Target, a DUF493 family protein from Apibacter muscae: MSNNEINSKDINNKNSEEFYDKLKIQLDESNTLPGKYMFKFIVPTESSKIAKIQKIFEFASPTFSMRDSKNNKYTSISVNIYAVDSTSIINYYKEVSLIEGVMML

Starting antibody Fv, numbered sequentially along each chain: VH: EVQLVQSGAEVKKPGSSVKVSCKASGYTLTLDLVHWVRQAPGQSLEWIGYILAQYDDTDYNQKFKNRATLTVDNPTNTAYMELSSLRSEDTAFYYCVNRNFPGFYWGQGTLVTVSS VL: DIQLTQSPSTLSASVGDRVTITCRASESDEEDVYNQVTWFQQKPGKAPKLLMYATKILDSGVPSRFSGSGSGTEFTLTISSLQPDDFATYYCQQSSDLPWSFGQGTKVEVK

This is the structural model for those sequences.
Amino acid sequence: MSNNEINSKDINNKNSEEFYDKLKIQLDESNTLPGKYMFKFIVPTESSKIAKIQKIFEFASPTFSMRDSKNNKYTSISVNIYAVDSTSIINYYKEVSLIEGVMML
Amino acid sequence: EVQLVQSGAEVKKPGSSVKVSCKASGYTLTLDLVHWVRQAPGQSLEWIGYILAQYDDTDYNQKFKNRATLTVDNPTNTAYMELSSLRSEDTAFYYCVNRNFPGFYWGQGTLVTVSS
Amino acid sequence: DIQLTQSPSTLSASVGDRVTITCRASESDEEDVYNQVTWFQQKPGKAPKLLMYATKILDSGVPSRFSGSGSGTEFTLTISSLQPDDFATYYCQQSSDLPWSFGQGTKVEVK
């Protein structure tokens, strides 16, 4: 991916290595891991995209909480897991980030 | 660097409306939730509502549901909060807030004074 | 809707003191172990500044004398050794669900 394509897709800086580096530092410096961690996502309300999130976390013993928006255009998803380290959390964010239209909260 | 710059202070009469703007730079407002929060002088923070323009979604604190309108203008990357039927208790600092996980970006605030 | 109540409303302290602020949520259910709060610091005439999110994760550049803890309906912000820059008003904010809710604030002032 060229730098121009990355900049276009990363307008809000949530898919950059800088974003992930900052998050990893915050997680490590806060000394909360291993432990419970909650992901919050917004995706378009499409069964295929919801299923992708479920698949990404399938081996993490996840607890899902989902709510469709009132206009049925997006679904809010919370995923609760027991995270072993910050690297695993970052890897989950990176995998979910490949879902078109996803927003991380 | 993400910046949220709000319009200047306003003095309004009871019964009128105010429209506060919040222009973003370094960030595209339509791709995330934009929240509006107010704070009366010396009081706590109070959530007004949010807009997620990408999905045509708005929601409001029940207190403001019939008086507040949130919009985003994509070409100018500017969010607006309009509050109608103003009363003296609406005198407050009004803030736009963008949650850019893991952080928060706050506008500098807009003082709206409602007096007769 | 979740209401947040902070205690105390005002706290007088000296530089070097250990300060603890409590935030109590009005609602609890099976998922309350996953409840989270955000803490903000606000000085007069300024917008609130993020201190920490997800109950205990410090924002970048926030000194390690700040810490957070809690679960369910009870959350705390602790300043282990109060510094002159820490005299301010502190707000907890619930971000687990919409609408957002804020505590009424705790003003930490010089003794």
């Amino acid at each position: 991916m060229s730098n121009n394509e990355i900049n276009s897709k990363d307008i809000n800086n949530k898919n950059s290595e800088e974003f992930y580096d900052k998050l990893k530092i915050q997680l490590d410096e806060s000394n909360t891991l291993p432990g419970k961690y909650m992901f919050k996502f917004i995706v378009p309300t499409e069964s295929s995209k919801i299923a992708k999130i479920q698949k990404i976390f399938e081996f993490a013993s996840p607890t899902f909480s989902m709510r469709d928006s009132k206009n049925n255009k997006y679904t809010s998803i919370s995923v609760n897991i027991y995270a072993v380290d910050s690297t695993s959390i970052i890897n989950y964010y990176k995998e979910v980030s490949l879902i078109e239209g996803v927003m991380m909260l | 660097e993400v910046q949220l710059v709000q319009s200047g202070a306003e003095v309004k009469k009871p019964g009128s409306s105010v429209k506060v703007s919040c222009k973003a730079s370094g960030y595209t407002l339509t791709l995330d939730l934009v929240h509006w929060v107010r704070q009366a002088p010396g009081q706590s923070l109070e959530w007004i509502g949010y807009i997620l323009a990408q999905y045509d979604d708005t929601d409001y604190n029940q207190k403001f549901k019939n008086r507040a309108t949130l919009t985003v203008d994509n070409p100018t990357n500017t969010a607006y909060m309009e509050l109608s039927s103003l009363r003296s208790e609406d005198t407050a600092f009004y803030y736009c807030v963008n949650r850019n996980f893991p952080g928060f970006y706050w506008g500098q605030g807009t003082l709206v004074t409602v007096s007769s | 809707d979740i209401q947040l109540t902070q205690s105390p409303s005002t706290l007088s302290a000296s530089v070097g003191d250990r300060v603890t602020i409590t935030c109590r949520a009005s609602e609890s259910d099976e998922e309350d172990v996953y409840n989270q709060v955000t803490w903000f610091q606000q000085k007069p005439g300024k917008a609130p500044k993020l201190l920490m999110y997800a109950t205990k994760i410090l924002d970048s550049g926030v000194p390690s004398r700040f810490s957070g803890s809690g679960s369910g309906t009870e959350f705390t912000l602790t300043i282990s050794s109060l510094q002159p820059d820490d005299f301010a008003t502190y707000y907890c904010q619930q971000s687990s669900d919409l609408p957002w809710s804020f505590g009424q604030g705790t003003k930490v002032e010089v003794k």

Every structure and binding outcome here is computed, not measured.

## Trial 1: CDR-H2 and CDR-H3

Problem: What follows from swapping heavy-chain leucine 52 to isoleucine, tyrosine 55 to arginine and arginine 99 to proline?

Solution: Computed binding goes down sharply, so the starting design remains the template. Leu52 and Tyr55 originally pack against target Tyr74, but the variant cannot be placed reliably enough to assign blame.

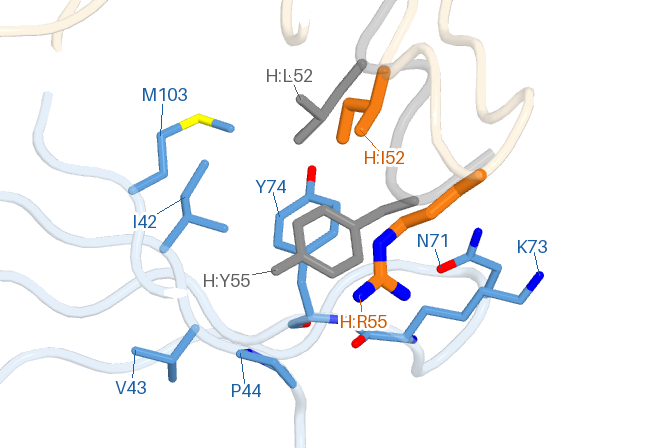
Heavy-chain positions 52 and 55 near target Pro44 and Tyr74, overlaid on the earlier pose, with old side chains gray, new ones orange and the target blue. Here and below, any dashes link polar atoms that lie close in one sampled model; the description keeps to bonds found in a majority of the models.

## Trial 2: Along CDR-H3

Problem: What about heavy-chain arginine 99 to glutamate, asparagine 100 to histidine and phenylalanine 101 to isoleucine?

Solution: Computed binding goes up greatly, and this becomes the template. Arg99 and Asn100 only grazed the target. Now Glu99 forms a salt bridge with target Lys40, and His100 rests against target Ile11 and Phe19. Ile101 keeps most of phenylalanine's hydrophobic neighbors, trading target Leu23 for Met104. Charge pairing and closer fit may both contribute.

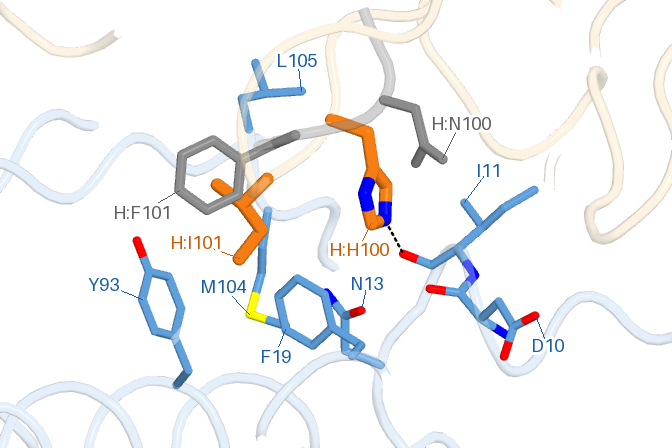
Heavy-chain His100 and Ile101 with target Ile11, Phe19 and Met104.

## Trial 3: Glycine, tyrosine and lysine

Problem: Suppose we swap heavy-chain glycine 26 to leucine, light-chain tyrosine 34 to threonine and light-chain lysine 56 to leucine?

Solution: Down goes computed binding, by a lot. Leu26 barely reaches the target, and Leu56 adds target Ser30 to its Thr32 contact. Thr34 seems too short to replace tyrosine against target Thr63 and Asn80, and the pose moves.

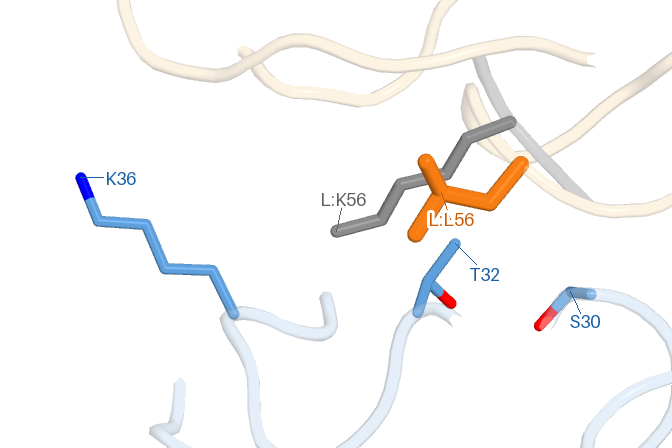
Light-chain lysine 56 to leucine, near target Ser30 and Thr32.

## Trial 4: CDR-H1 and CDR-H2

Problem: How do heavy-chain leucine 31 to glycine and aspartate 59 to glutamate fare?

Solution: Computed binding goes down steeply. Both positions only brush the target before and after, so their contacts do not explain it. Elsewhere, heavy-chain Asp56 loses its salt bridge to target Lys73.

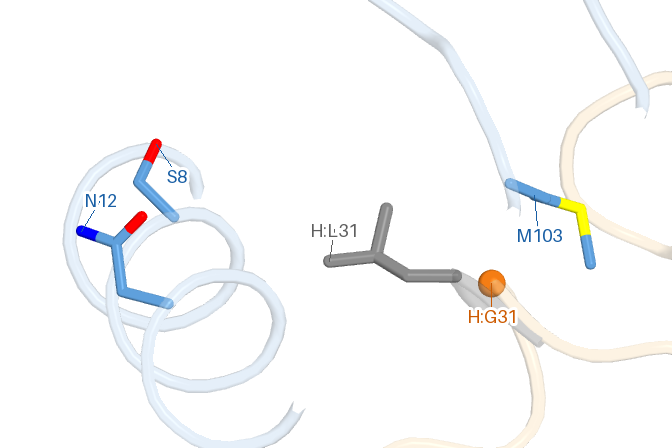
Heavy-chain leucine 31 to glycine, near target Asn12 and Met103.

## Trial 5: Two aspartates and a proline

Problem: What if heavy-chain aspartates 56 and 57 go to tyrosine, and proline 102 to leucine?

Solution: Computed binding goes down. Tyr56 cannot keep the salt bridge to target Lys73, while Tyr57 gives up the hydrogen bond to target Tyr74 for other contacts. Leu102 retains target Phe19 and Leu23 but loses Lys22, and the antibody shifts.

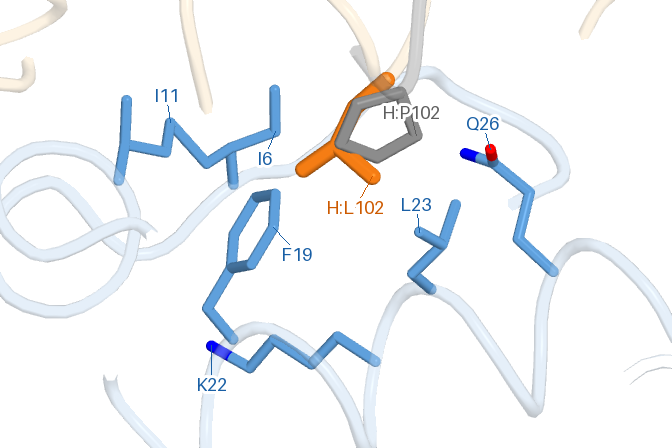
Heavy-chain proline 102 to leucine, with target Phe19, Leu23 and Gln26.

## Trial 6: Tryptophan and methionines

Problem: What comes of heavy-chain tyrosine 55 to tryptophan, heavy-chain isoleucine 101 to methionine and light-chain glutamine 36 to methionine?

Solution: The pose changes and computed binding goes far down. Trp55 still lies against target Pro44 and Tyr74 but loses the hydrogen bonds to target Asn71 and Gly101, perhaps through its bulk. Met101 keeps isoleucine's neighbors, whereas Met36 loosens from target Met38.

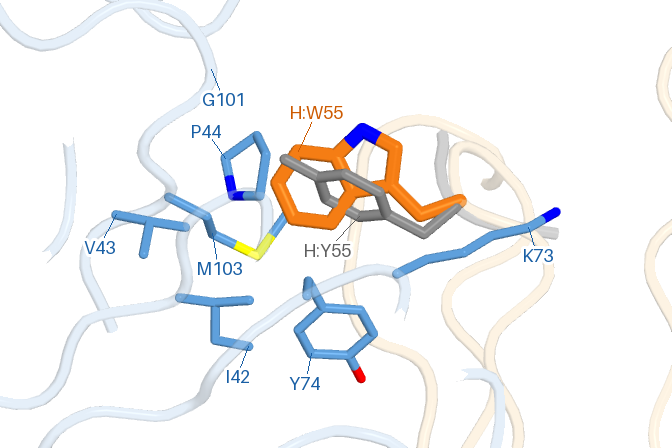
Heavy-chain tyrosine 55 to tryptophan, with target Pro44, Tyr74 and Gly101.

## Trial 7: Two tyrosines and an aspartate

Problem: Where do heavy-chain tyrosine 50 to asparagine, heavy-chain aspartate 59 to arginine and light-chain tyrosine 34 to proline lead?

Solution: Computed binding goes down. Asn50 loses the hydrogen bond to target Tyr74, and Pro34 keeps target Asn80 but not Thr63, suggesting the tyrosines' reach helps. Position 59 stays peripheral.

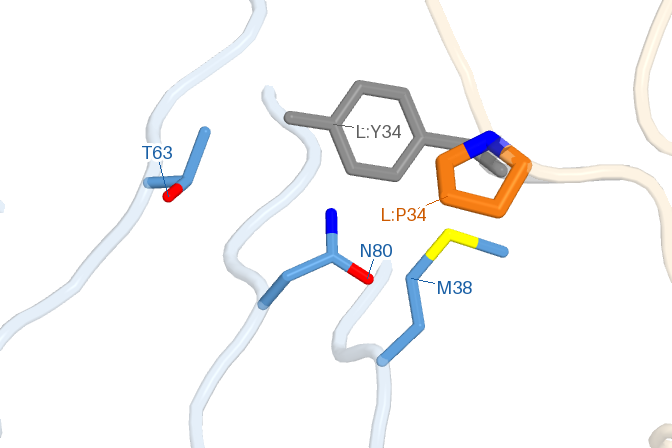
Light-chain tyrosine 34 to proline, near target Thr63 and Asn80.

## Trial 8: Three aromatics

Problem: What happens with heavy-chain leucine 31 and histidine 100 to tyrosine, plus light-chain serine 60 to tryptophan?

Solution: Computed binding goes down heavily. Tyr31 gains target Ser8 and Ile11, but Tyr100 leaves target Phe19 for Lys14. Trp60 exchanges a hydrogen bond to target Gln26 for contact with Ile25. The larger rings may force the accompanying change in pose.

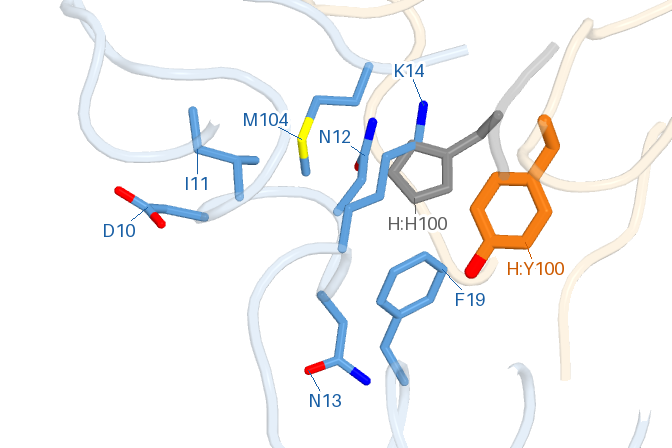
Heavy-chain histidine 100 to tyrosine, with target Ile11, Lys14 and Phe19.

## Trial 9: Positions 33 and 57

Problem: How about heavy-chain leucine 33 to methionine and aspartate 57 to tyrosine?

Solution: Computed binding goes a long way down. In the template, Leu33 touches target Leu105 and Asp57 hydrogen-bonds to target Tyr74. The variant's placement is too uncertain to say what replaces them.

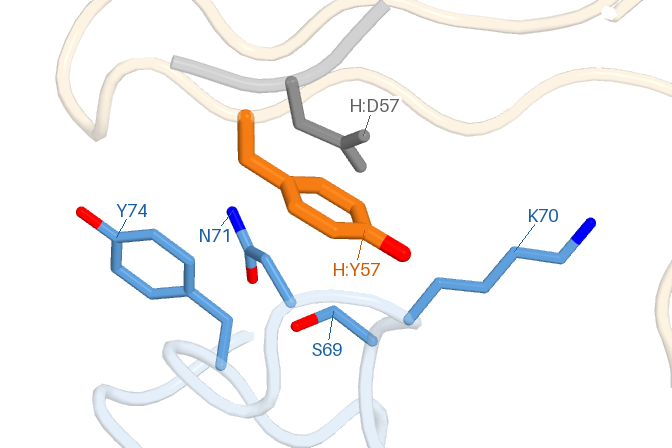
Heavy-chain aspartate 57 to tyrosine, near target Asn71 and Tyr74.

## Trial 10: Moving a charge

Problem: What results from heavy-chain leucine 33 to isoleucine, tyrosine 55 to aspartate and aspartate 56 to asparagine?

Solution: Computed binding goes down. Ile33 preserves contact with target Leu105. Asp55 hydrogen-bonds to target Tyr74 but abandons the ring's packing against target Pro44 and Met103, and neutral Asn56 loses the Lys73 salt bridge. Either loss could matter.

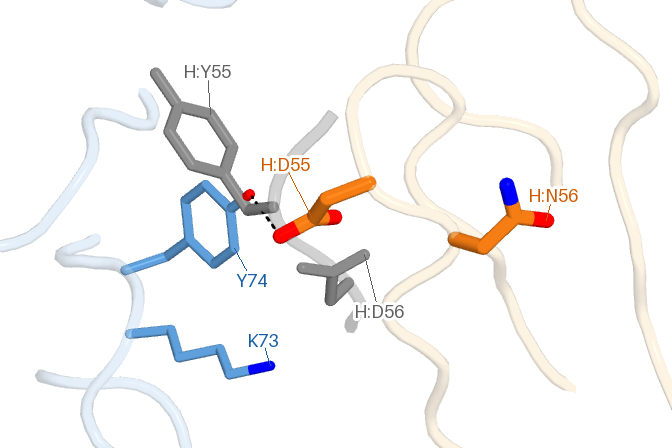
Heavy-chain Asp55 and Asn56 near target Lys73 and Tyr74, with the old binder overlaid on the new pose.

## Trial 11: Neighbors in CDR-H2

Problem: What do heavy-chain glutamine 54 to arginine and tyrosine 55 to phenylalanine do?

Solution: Computed binding goes up, giving a new template. Phe55 keeps tyrosine's packing and adds target Ile42. Lacking a hydroxyl, it drops the hydrogen bond to the target's Gly101 backbone, but Arg54 supplies one and lies against target Met103, both of which glutamine only grazed. The pair seems to divide tyrosine's work, though neither swap is tested alone.

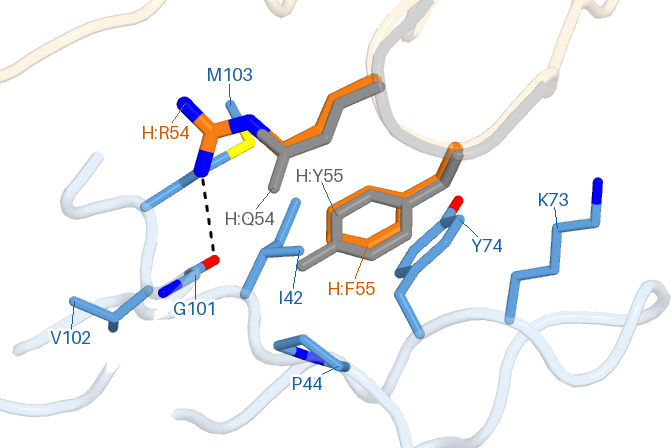
Heavy-chain Arg54 and Phe55 with target Ile42, Gly101 and Met103.

## Trial 12: Positions 57 and 101

Problem: What if we swap heavy-chain aspartate 57 to glutamate and isoleucine 101 to phenylalanine?

Solution: Computed binding goes down markedly. Glu57 trades its hydrogen bond to target Tyr74 for bonds to Lys70 and Asn71. Phe101 reaches target Leu23 but loses Tyr20 and a backbone hydrogen bond with Met104. The antibody repositions, so the new contacts may come at the expense of overall fit.

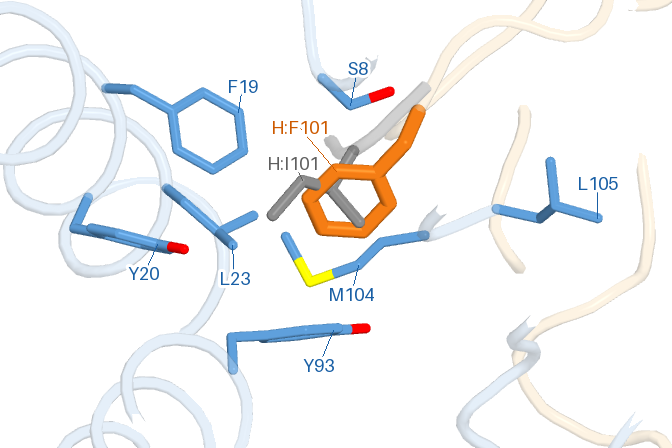
Heavy-chain isoleucine 101 to phenylalanine, with target Tyr20, Leu23 and Met104.

## Trial 13: CDR-H3 and CDR-L2

Problem: How does the template take heavy-chain tyrosine 105 to arginine and light-chain isoleucine 57 to valine?

Solution: Computed binding goes down substantially. Tyr105's faint contacts vanish. Val57, one carbon shorter, loses the packing against target Gln26, Leu27 and Tyr37, possibly underfilling that site. The pose moves, and several heavy-chain residues leave target Phe19.

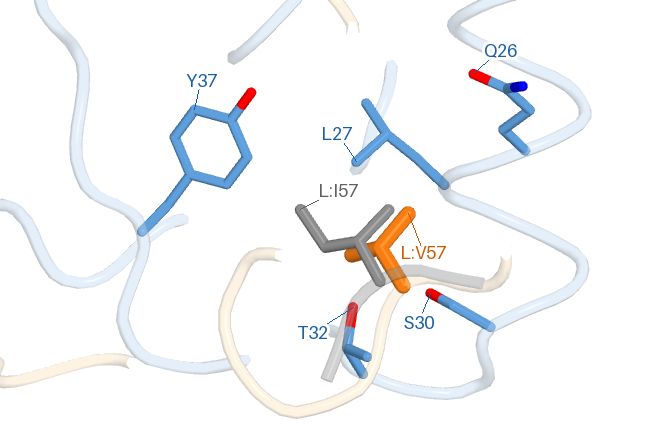
Light-chain isoleucine 57 to valine, near target Gln26, Leu27 and Tyr37.

## Trial 14: Smaller side chains

Problem: What follows heavy-chain tyrosine 50 to serine and light-chain serine 60 to alanine?

Solution: Computed binding goes sharply down. Ala60 has no hydroxyl to bond with target Gln26. Tyr50 only skims target Tyr74 in this template, but might support neighboring loops, since heavy-chain Phe55 and Ile101 both lose backbone hydrogen bonds to the target.

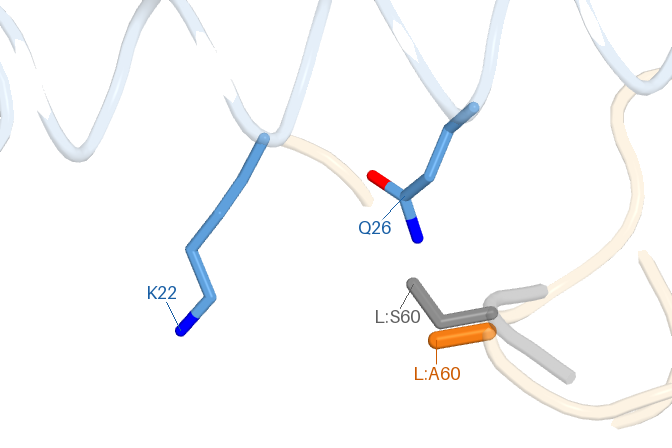
Light-chain serine 60 to alanine, near target Lys22 and Gln26.

## Trial 15: Along CDR-L1

Problem: What about light-chain aspartate 32 to tyrosine, valine 33 to glycine and tyrosine 34 to aspartate?

Solution: Computed binding holds about level, and the template stays. Positions 32 and 33, previously unengaged, make backbone hydrogen bonds to target Ser65, and Tyr32 meets target Arg67. These gains may offset Asp34 losing target Thr63 and Asn80.

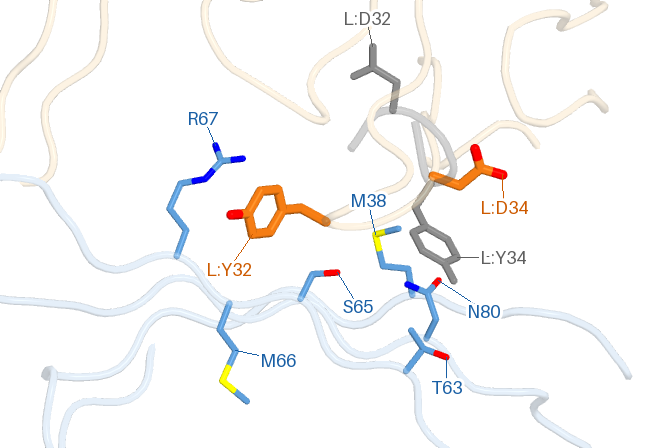
Light-chain Tyr32 and Asp34 with target Thr63, Ser65, Arg67 and Asn80.

## Trial 16: A serine and two phenylalanines

Problem: What happens with heavy-chain aspartate 32 to serine, and both isoleucine 101 and proline 102 to phenylalanine?

Solution: Computed binding goes down by a wide margin. Ser32 loosens from target Met103, Phe101 loses target Tyr20 and Leu105, and Phe102 loses target Lys22 and Gln26. The rings find other neighbors, but the altered pose suggests crowding.

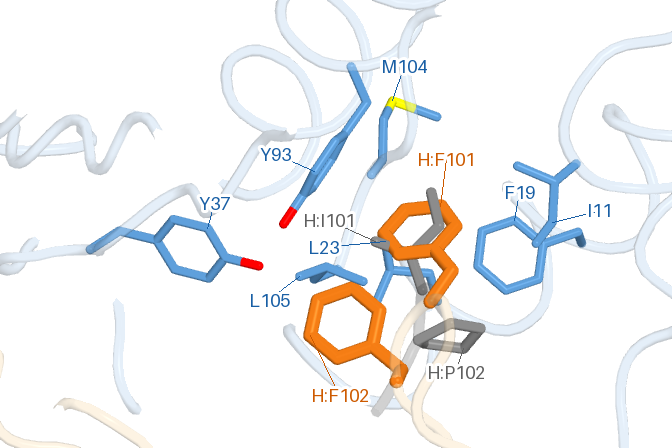
Heavy-chain Phe101 and Phe102 with target Phe19, Leu23 and Tyr93.

## What the predictions favor

The best design combines the swaps of trials 2 and 11, with computed binding far above the start: VH: EVQLVQSGAEVKKPGSSVKVSCKASGYTLTLDLVHWVRQAPGQSLEWIGYILARFDDTDYNQKFKNRATLTVDNPTNTAYMELSSLRSEDTAFYYCVNEHIPGFYWGQGTLVTVSS VL: DIQLTQSPSTLSASVGDRVTITCRASESDEEDVYNQVTWFQQKPGKAPKLLMYATKILDSGVPSRFSGSGSGTEFTLTISSLQPDDFATYYCQQSSDLPWSFGQGTKVEVK

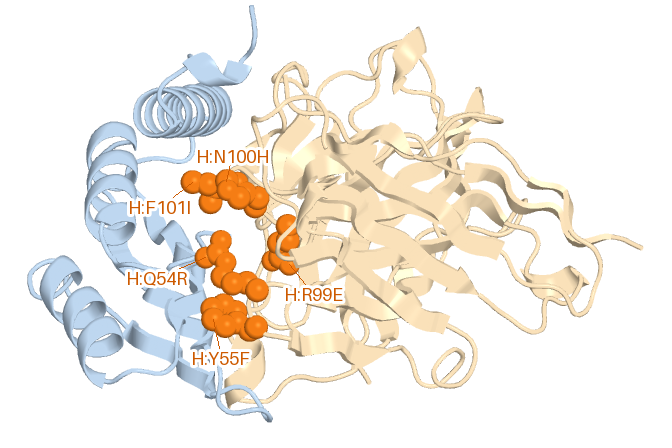
The final complex, target pale blue and antibody pale orange, with changed side chains as orange spheres.

Because the swaps come in groups, individual preferences are inferences. In CDR-H3, the predictions favor heavy-chain Glu99 opposite target Lys40, then compact His100, Ile101 and Pro102 against the hydrophobic surface around target Phe19, Tyr93 and Met104. In CDR-H2, they favor a phenyl ring at 55 against target Ile42, Pro44 and Tyr74, arginine at 54 for the target's Gly101 backbone, and aspartates at 56 and 57 for target Lys73 and Tyr74.

On the light chain, they favor Ile57 against target Leu27 and Tyr37, and a small hydroxyl at 60 for target Gln26. CDR-L1 appears more adaptable, provided lost contacts are replaced. The predictions argue against larger rings at heavy-chain 100 to 102, charge or extra bulk at 55, and removing the acid at 56.